The starting design was a 112-residue nanobody directed at a bacterial protein containing a HicB-like antitoxin domain. None of the binders described here was made or assayed, so every structure and every effect on binding is a prediction.

Target sequence: MKLFNYTVILEPETDPEFKGYYNASVPALPGCFSYGASRQEALENIKEAILCYLEDLIKHGEAIPPDIIPDVEKVEVALK

Starting nanobody: EVQLVESGGGLVQAGGSLRLSCVASGIYVKFSRLAWYRQPPGNERDWVATIVNEKTVYADSVKGRFTVSRDNAKNTLYLQMNSLEPEDTATYYCWDRGNNIWGQGTLVTVSS

Co-folded model of the target and the binder:
């Protein structure tokens, strides 16, 4: 058994039709997303999505990417 | 590379039925938030339906007539369209929210 750790970004859904839903994304794995009807469900689903993503990389002989921890900043802009 | 390819469009008479397909690559439809949109001739693109996990949501104009489903083994999203009306004439697109990728569209023409 080999353990991998990936940073997951959770965002609540803003669409009123999906109130209470969360989306999850993985900065180190572009295109790896999941969704859930709760924060916990989105976390459970992203684990399965990560496994599928990594298995596909291995199947195609691609390197497993290391984790990426994003740095987050707030910026101000003026719109004319 | 994420790619979505729609098919199944064509000419159909009012009251008829048609099933559209959206075959995905580079994503897994099982984990994706996918939507159908349509663009009537000379008009803006309108939302039709969205699927996330087991939840589907429809625009009021298509409720009861259109059904979204998916086949995870074929990595394909479907739109079953029943009781078609001339106002349903449009190019139909599938959309992947996560990557903001659109298919090229499939034309549906409903004749009276």

Residues are numbered sequentially along each chain, not by an antibody scheme. The nanobody's CDR1 lay against a helical part of the target, where Y28 touched target C52, K30 formed a salt bridge with target E48, and F31 rested against target E48, A49 and C52. Further along CDR1, R33 paired with target E13 and D15 and leaned on target F18 and Y35.

In CDR2, T50, V52, K55 and V57 gathered around target F18, with V52 and K55 also reaching target Y21. K55 hydrogen-bonded to the backbone of target E17, and N53 to target E41 and the backbone of target Y35. CDR3 contributed a salt bridge from R97 to target E13. Each step below was made on the current lead, the best design up to that point, and compared with it.

## Step 1: G98T

The CDR3 substitution G98T decreased predicted affinity. The glycine had only grazed F33 and Y35 on the target's strands, and the variant could not be placed on the target with confidence. Threonine adds a branched side chain and restricts the backbone, so the loop may have needed glycine's small size or flexibility.

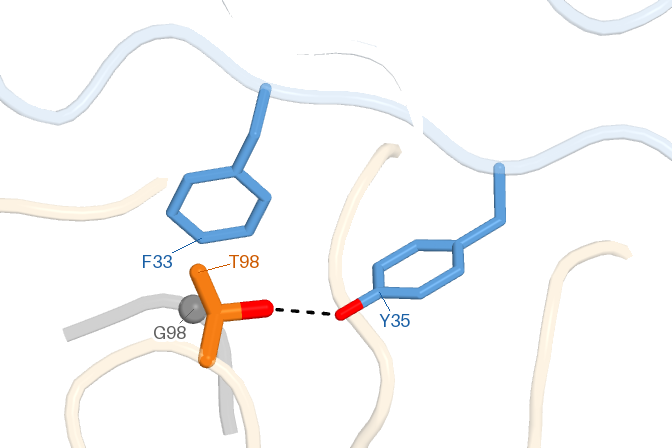
Binder G98T beside target F33 and Y35, with the old side chain in gray, the new one in orange and target residues in blue. Dashes in these pictures mark polar contacts in a single prediction; the text goes by what most predictions agree on, which may be fewer bonds.

## Step 2: F31Y

With F31Y in CDR1, the nanobody was a poorer predicted binder. The phenylalanine had lain against target E48, A49 and C52, whereas the variant had no reliable pose. Tyrosine adds only a hydroxyl, but a polar group is costly to bury without a partner, and this helical patch may have offered it neither a partner nor room.

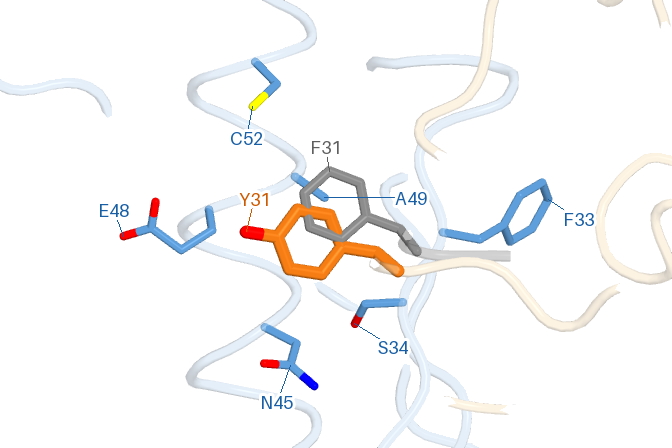
Binder F31Y among target F33, S34, N45, E48, A49 and C52.

## Step 3: V57N

The modelled interaction got weaker with V57N in CDR2. Valine had given target E17 and F18 a compact nonpolar surface to lean on. The variant's placement was uncertain, but a polar amide was plausibly a poor neighbour for the target's phenyl ring.

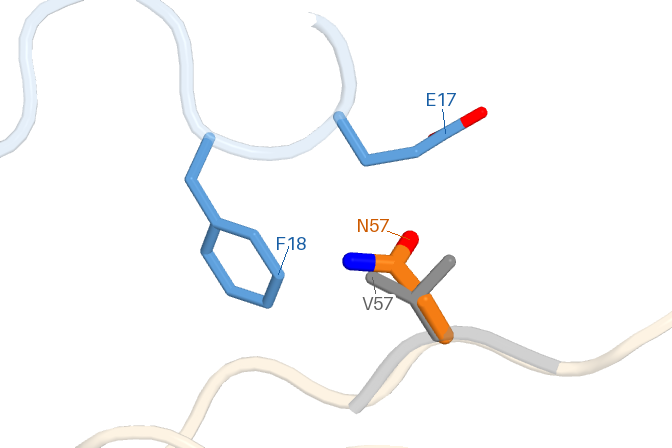
Binder V57N near target E17 and F18, with the variant laid onto the earlier design's pose.

## Step 4: R97L and N99K

Together, the CDR3 substitutions R97L and N99K were predicted to destabilize the complex severely. R97 had formed the salt bridge to target E13, while N99 had only brushed target G31 and F33. No dependable pose emerged. Leucine cannot pair with a carboxylate, which suggested one cause, though the effect of the lysine could not be separated from it.

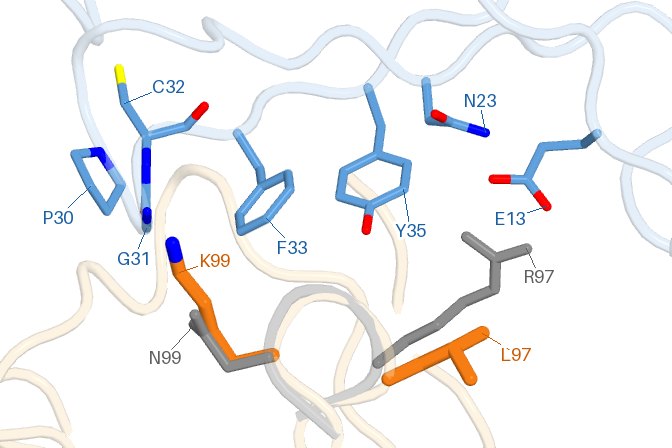
Binder R97L and N99K, laid onto the earlier design's pose, near target E13, G31, F33 and Y35.

## Step 5: S32T and R97Y

Combining S32T in CDR1 with R97Y was expected to reduce affinity. S32 had made only marginal contact with target Y35, and the variant's pose was unresolved. Tyrosine can donate a hydrogen bond but lacks the charge that arginine offered target E13. Either substitution could have contributed.

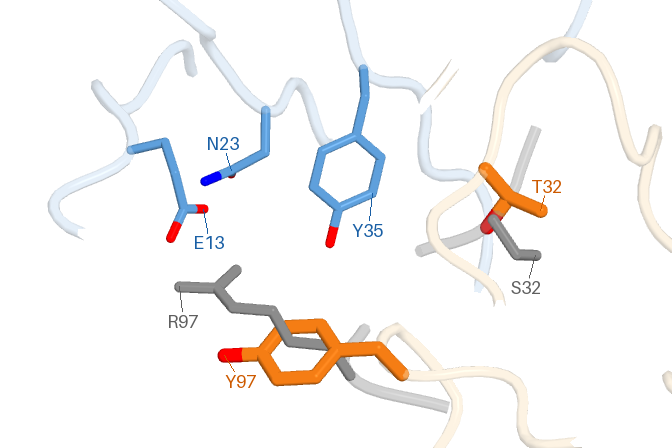
Binder R97Y and S32T with target E13, N23 and Y35.

## Step 6: R33I and N99W

Predicted affinity fell sharply with R33I and N99W, and the variant found no convincing position on the target. Isoleucine could not keep the salt bridges from R33 to target E13 and D15, and it had less reach toward target F18 and Y35. Tryptophan also put a bulky ring where N99 had scarcely met the target, so the cause remained open.

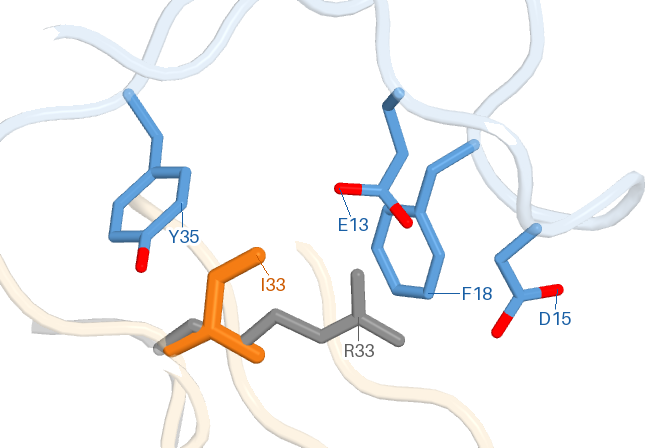
Binder R33I facing target E13, D15, F18 and Y35.

## Step 7: V57Y

V57Y made a much poorer predicted binder. No trustworthy pose remained to compare with valine's contacts to target E17 and F18. Since both a polar amide and a large aromatic ring had fared badly here, the position appeared to suit a small nonpolar side chain.

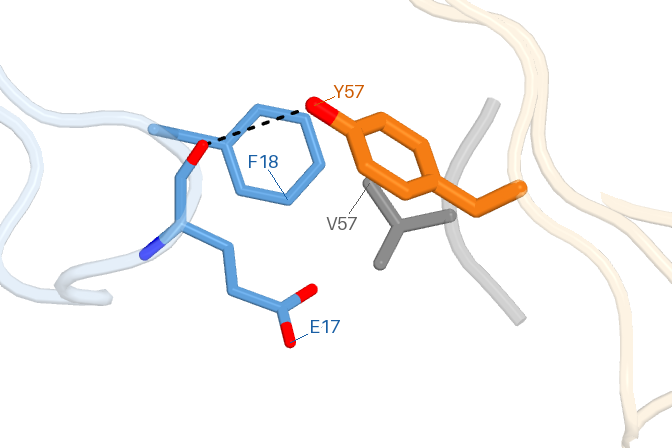
Binder V57Y next to target E17 and F18.

## Step 8: R97I and N99G

The pair R97I and N99G weakened the modelled interaction and left the pose uncertain. Isoleucine removed the charge facing target E13, and glycine removed the side chain near target G31 and F33. The salt bridge was again a suspect, but R97 had again not been changed alone.

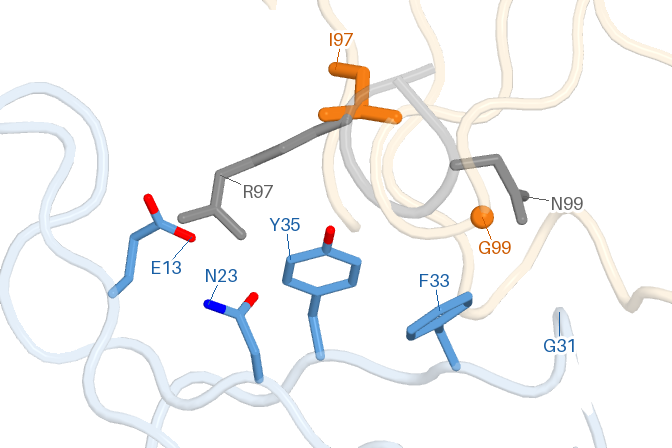
Binder R97I and N99G with target E13, N23, G31, F33 and Y35.

## Step 9: Y28W

The CDR1 substitution Y28W increased predicted affinity. Tyrosine had touched only target C52, while tryptophan kept that contact and extended to target Y53 and D56. Its broader ring system probably covered more of the helix surface. This variant became the current lead.

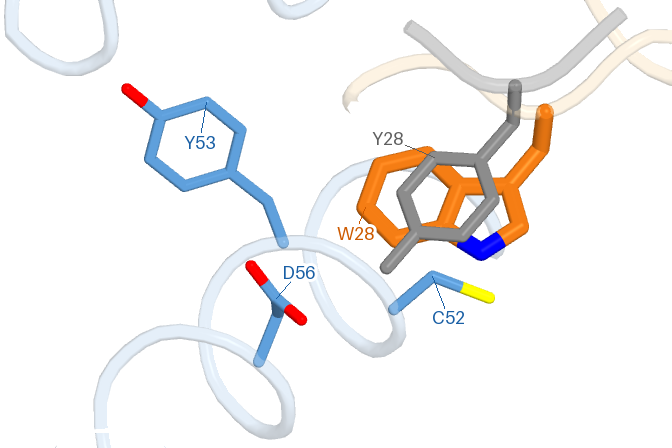
Binder Y28W against target C52, Y53 and D56.

## Step 10: F31L

On the lead carrying W28, F31L was expected to reduce affinity greatly. The phenyl ring had contacted target E48, A49 and C52, and the leucine variant could not be positioned reliably. Leucine is also hydrophobic but has a different shape, which may have fitted poorly with the rest of the interface as it then stood.

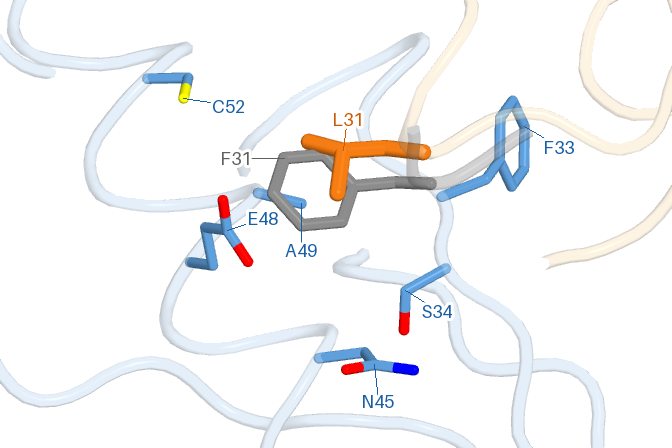
Binder F31L with target F33, S34, N45, E48, A49 and C52.

## Step 11: S32F and R97K

S32F with R97K gave a poorer predicted binder. Serine had been at the fringe of target Y35, and the phenylalanine made a new contact with target F33. In this lead's model, R97 only skimmed target E13 and Y35, and lysine did the same. With a contact gained and the charge preserved, these changes did not explain the decline.

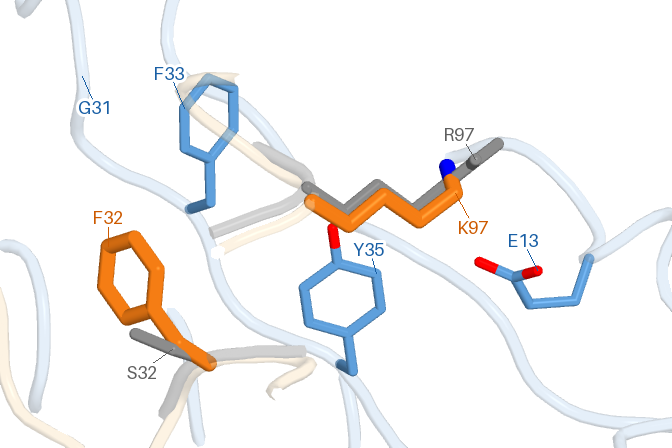
Binder R97K and S32F near target E13, G31, F33 and Y35.

## Step 12: R33W and N53I

R33W in CDR1 and N53I in CDR2 were together predicted to stabilize the complex greatly. Tryptophan gave up the salt bridges to target E13 and D15 and lay against target E13, F18 and Y35. Isoleucine gave up the hydrogen bonds to target E41 and the Y35 backbone, making nonpolar contact with that tyrosine instead. Elsewhere, the backbone of binder F31 gained a hydrogen bond to target S34, while binder T50 lost contact with target F18 and binder V52 with target Y21.

Exposed polar pairs compete with water, so burying the target's aromatic rings may have been worth more than the bonds surrendered. Neither substitution was tried alone, and both were carried into the new lead.

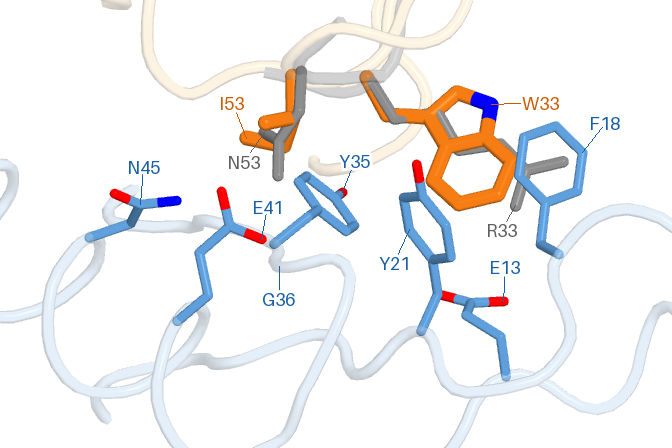
Binder R33W and N53I around target E13, F18, Y21, Y35 and E41.

## Step 13: R97S

R97S caused a large decrease in predicted affinity. In the current lead, R97 formed its salt bridge with target E13, and with serine there was no credible pose. This single substitution isolated the arginine's importance. Serine is short and uncharged, and arginine's reach and charge were probably both useful, especially with R33 no longer pairing with that glutamate.

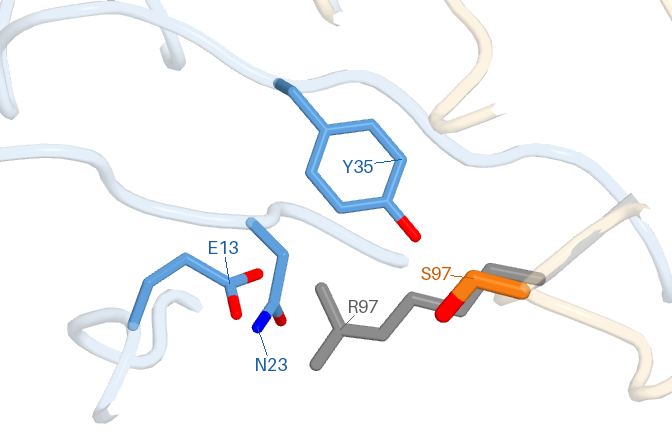
Binder R97S opposite target E13, N23 and Y35.

## Step 14: S32A

S32A left predicted affinity essentially unchanged. Alanine, like serine, sat just at the edge of target Y35, so the hydroxyl appeared to contribute little. The current lead kept S32.

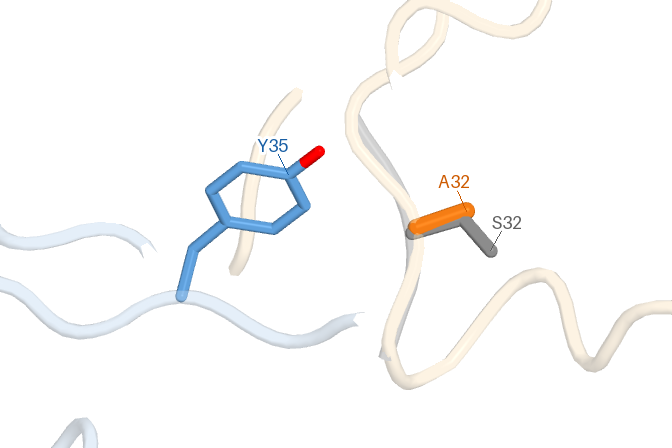
Binder S32A beside target Y35.

## Step 15: F31Y and R97Y

The modelled interaction became much weaker with F31Y and R97Y. Y31 touched target N45 and E48 but lost phenylalanine's contacts with target A49 and C52 and its backbone hydrogen bond to target S34. Y97 lay against target Y35 and replaced the salt bridge to target E13 with a hydrogen bond.

Binder V52 regained target Y21, but W28 lost target D56 and K30 lost its salt bridge to target E48. This suggested that CDR1 had shifted along the helix, though the outcome could not be assigned to one tyrosine.

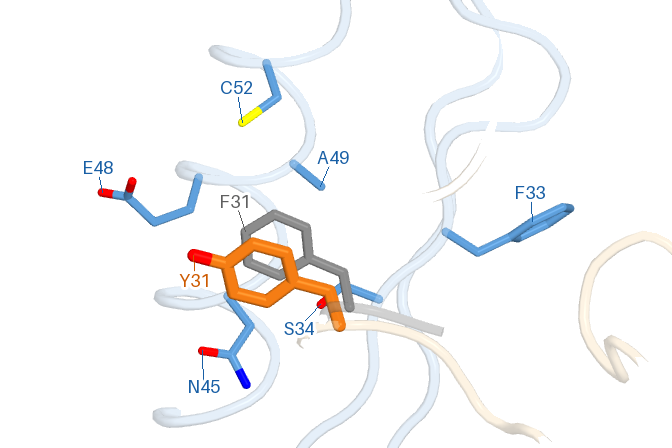
Binder F31Y in the setting of target F33, S34, N45, E48, A49 and C52.

## Step 16: G98P

G98P was predicted to destabilize the complex. Proline settled against target F33 and Y35, which glycine had hardly reached. Binder F31, W33 and T50 also gained contacts with target S34, D15 and F18, respectively. These gains did not account for the result, and one possibility was that proline's rigid backbone strained CDR3.

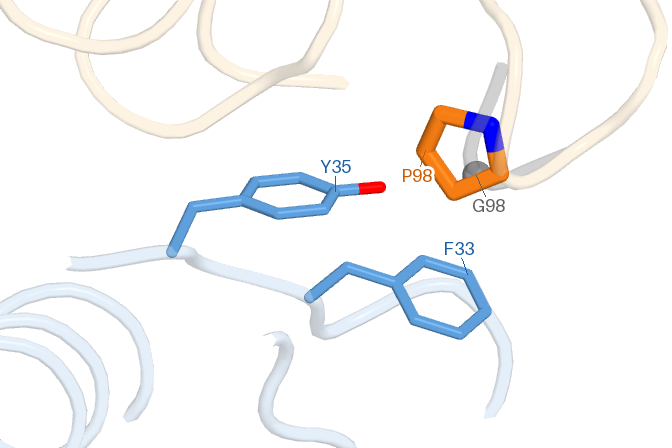
Binder G98P against target F33 and Y35.

## Step 17: G98M

Predicted affinity dropped steeply with G98M. Methionine reached target N23, F33 and Y35, and CDR1 rearranged. Binder F31 gained contacts with target S34 and N45 and a backbone-to-backbone hydrogen bond with target Y35, but lost target C52 and its hydrogen bond to target S34. Binder W28 also lost target D56. Taken with threonine and proline, this suggested that filling the space at position 98 cost more than the added contacts returned.

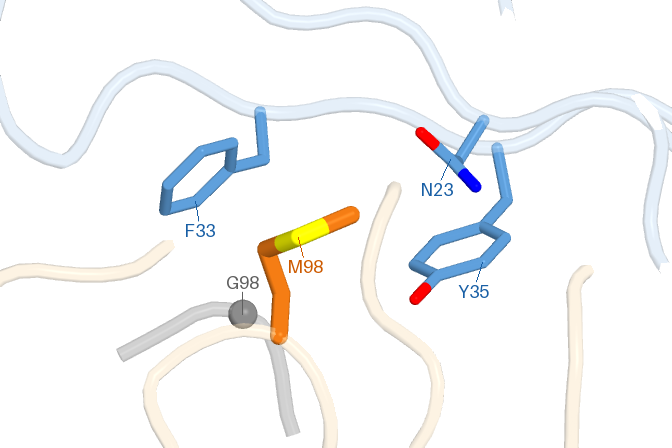
Binder G98M with target N23, F33 and Y35.

## Step 18: F31L

Made on the lead carrying W28, W33 and I53, F31L was expected to enhance affinity. Leucine kept the backbone hydrogen bond to target S34 and the contacts with target E48 and A49, exchanging target C52 for N45. Binder T50 returned to target F18, and binder V52 to target Y21.

The same substitution had been strongly unfavorable in step 10, and the two backgrounds differed only by R33W and N53I. That pair may have reseated the nanobody so that a smaller side chain let CDR2 close onto the target. L31 joined the current lead.

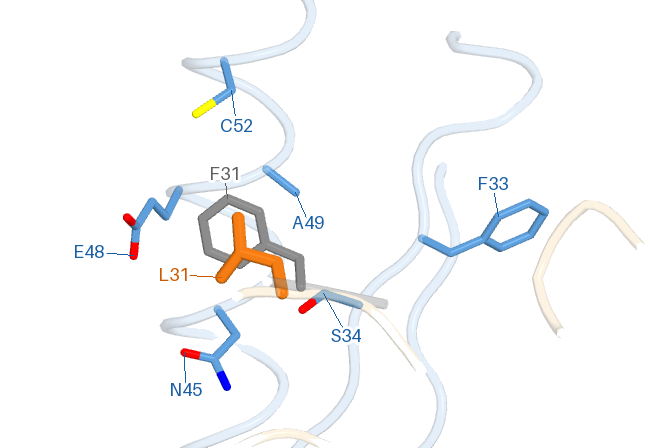
Binder F31L surrounded by target F33, S34, N45, E48, A49 and C52.

## Step 19: W28M and I53M

W28M with I53M produced a poorer predicted binder. M28 touched target E48 and C52 but gave up tryptophan's contacts with target Y53 and D56. M53 kept target Y35 and reached on to target E41 and N45, while binder L31 lost its hydrogen bond to target S34. Reduced coverage of the helix would agree with step 9, although either methionine could have been responsible.

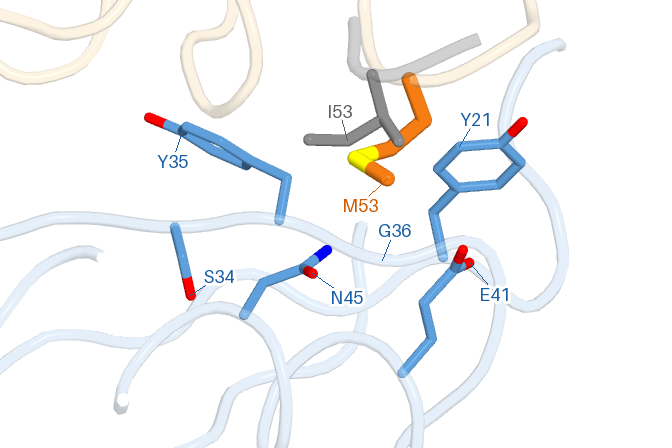
Binder I53M near target Y21, S34, Y35, E41 and N45.

## The final design and the target's preferences

The best design came from step 18 and carried Y28W, F31L, R33W and N53I. It was a far better predicted binder than the start, with a confidently modelled interface in which binder K55 also formed a salt bridge with target E17 and binder N99 rested against target F33.

Final nanobody: EVQLVESGGGLVQAGGSLRLSCVASGIWVKLSWLAWYRQPPGNERDWVATIVIEKTVYADSVKGRFTVSRDNAKNTLYLQMNSLEPEDTATYYCWDRGNNIWGQGTLVTVSS

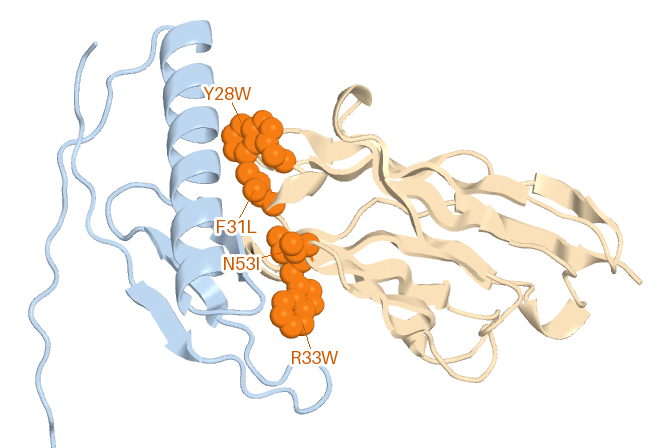
The whole final complex, with the target in pale blue, the binder in pale orange and the side chains that differ from the start as orange spheres.

The predictions favored covering two regions of this target with well-fitted hydrophobic side chains. On the helix, that meant a broad tryptophan at binder position 28, over target C52, Y53 and D56, and a nonpolar residue at binder position 31, where leucine was preferred only once W33 and I53 were present. Around target F18, Y21 and Y35, it meant binder W33 and I53 as a pair, alongside T50, V52 and a compact V57.

Positive charges met the target's glutamates, with binder R97 at E13, K30 at E48 and K55 at E17, although only the arginine was probed. Binder position 32 accepted serine or alanine, and position 99 was never changed alone. The predictions argued against shortening and neutralizing R97, replacing G98, putting tyrosine at binder position 31, or placing a polar or bulky residue at binder position 57.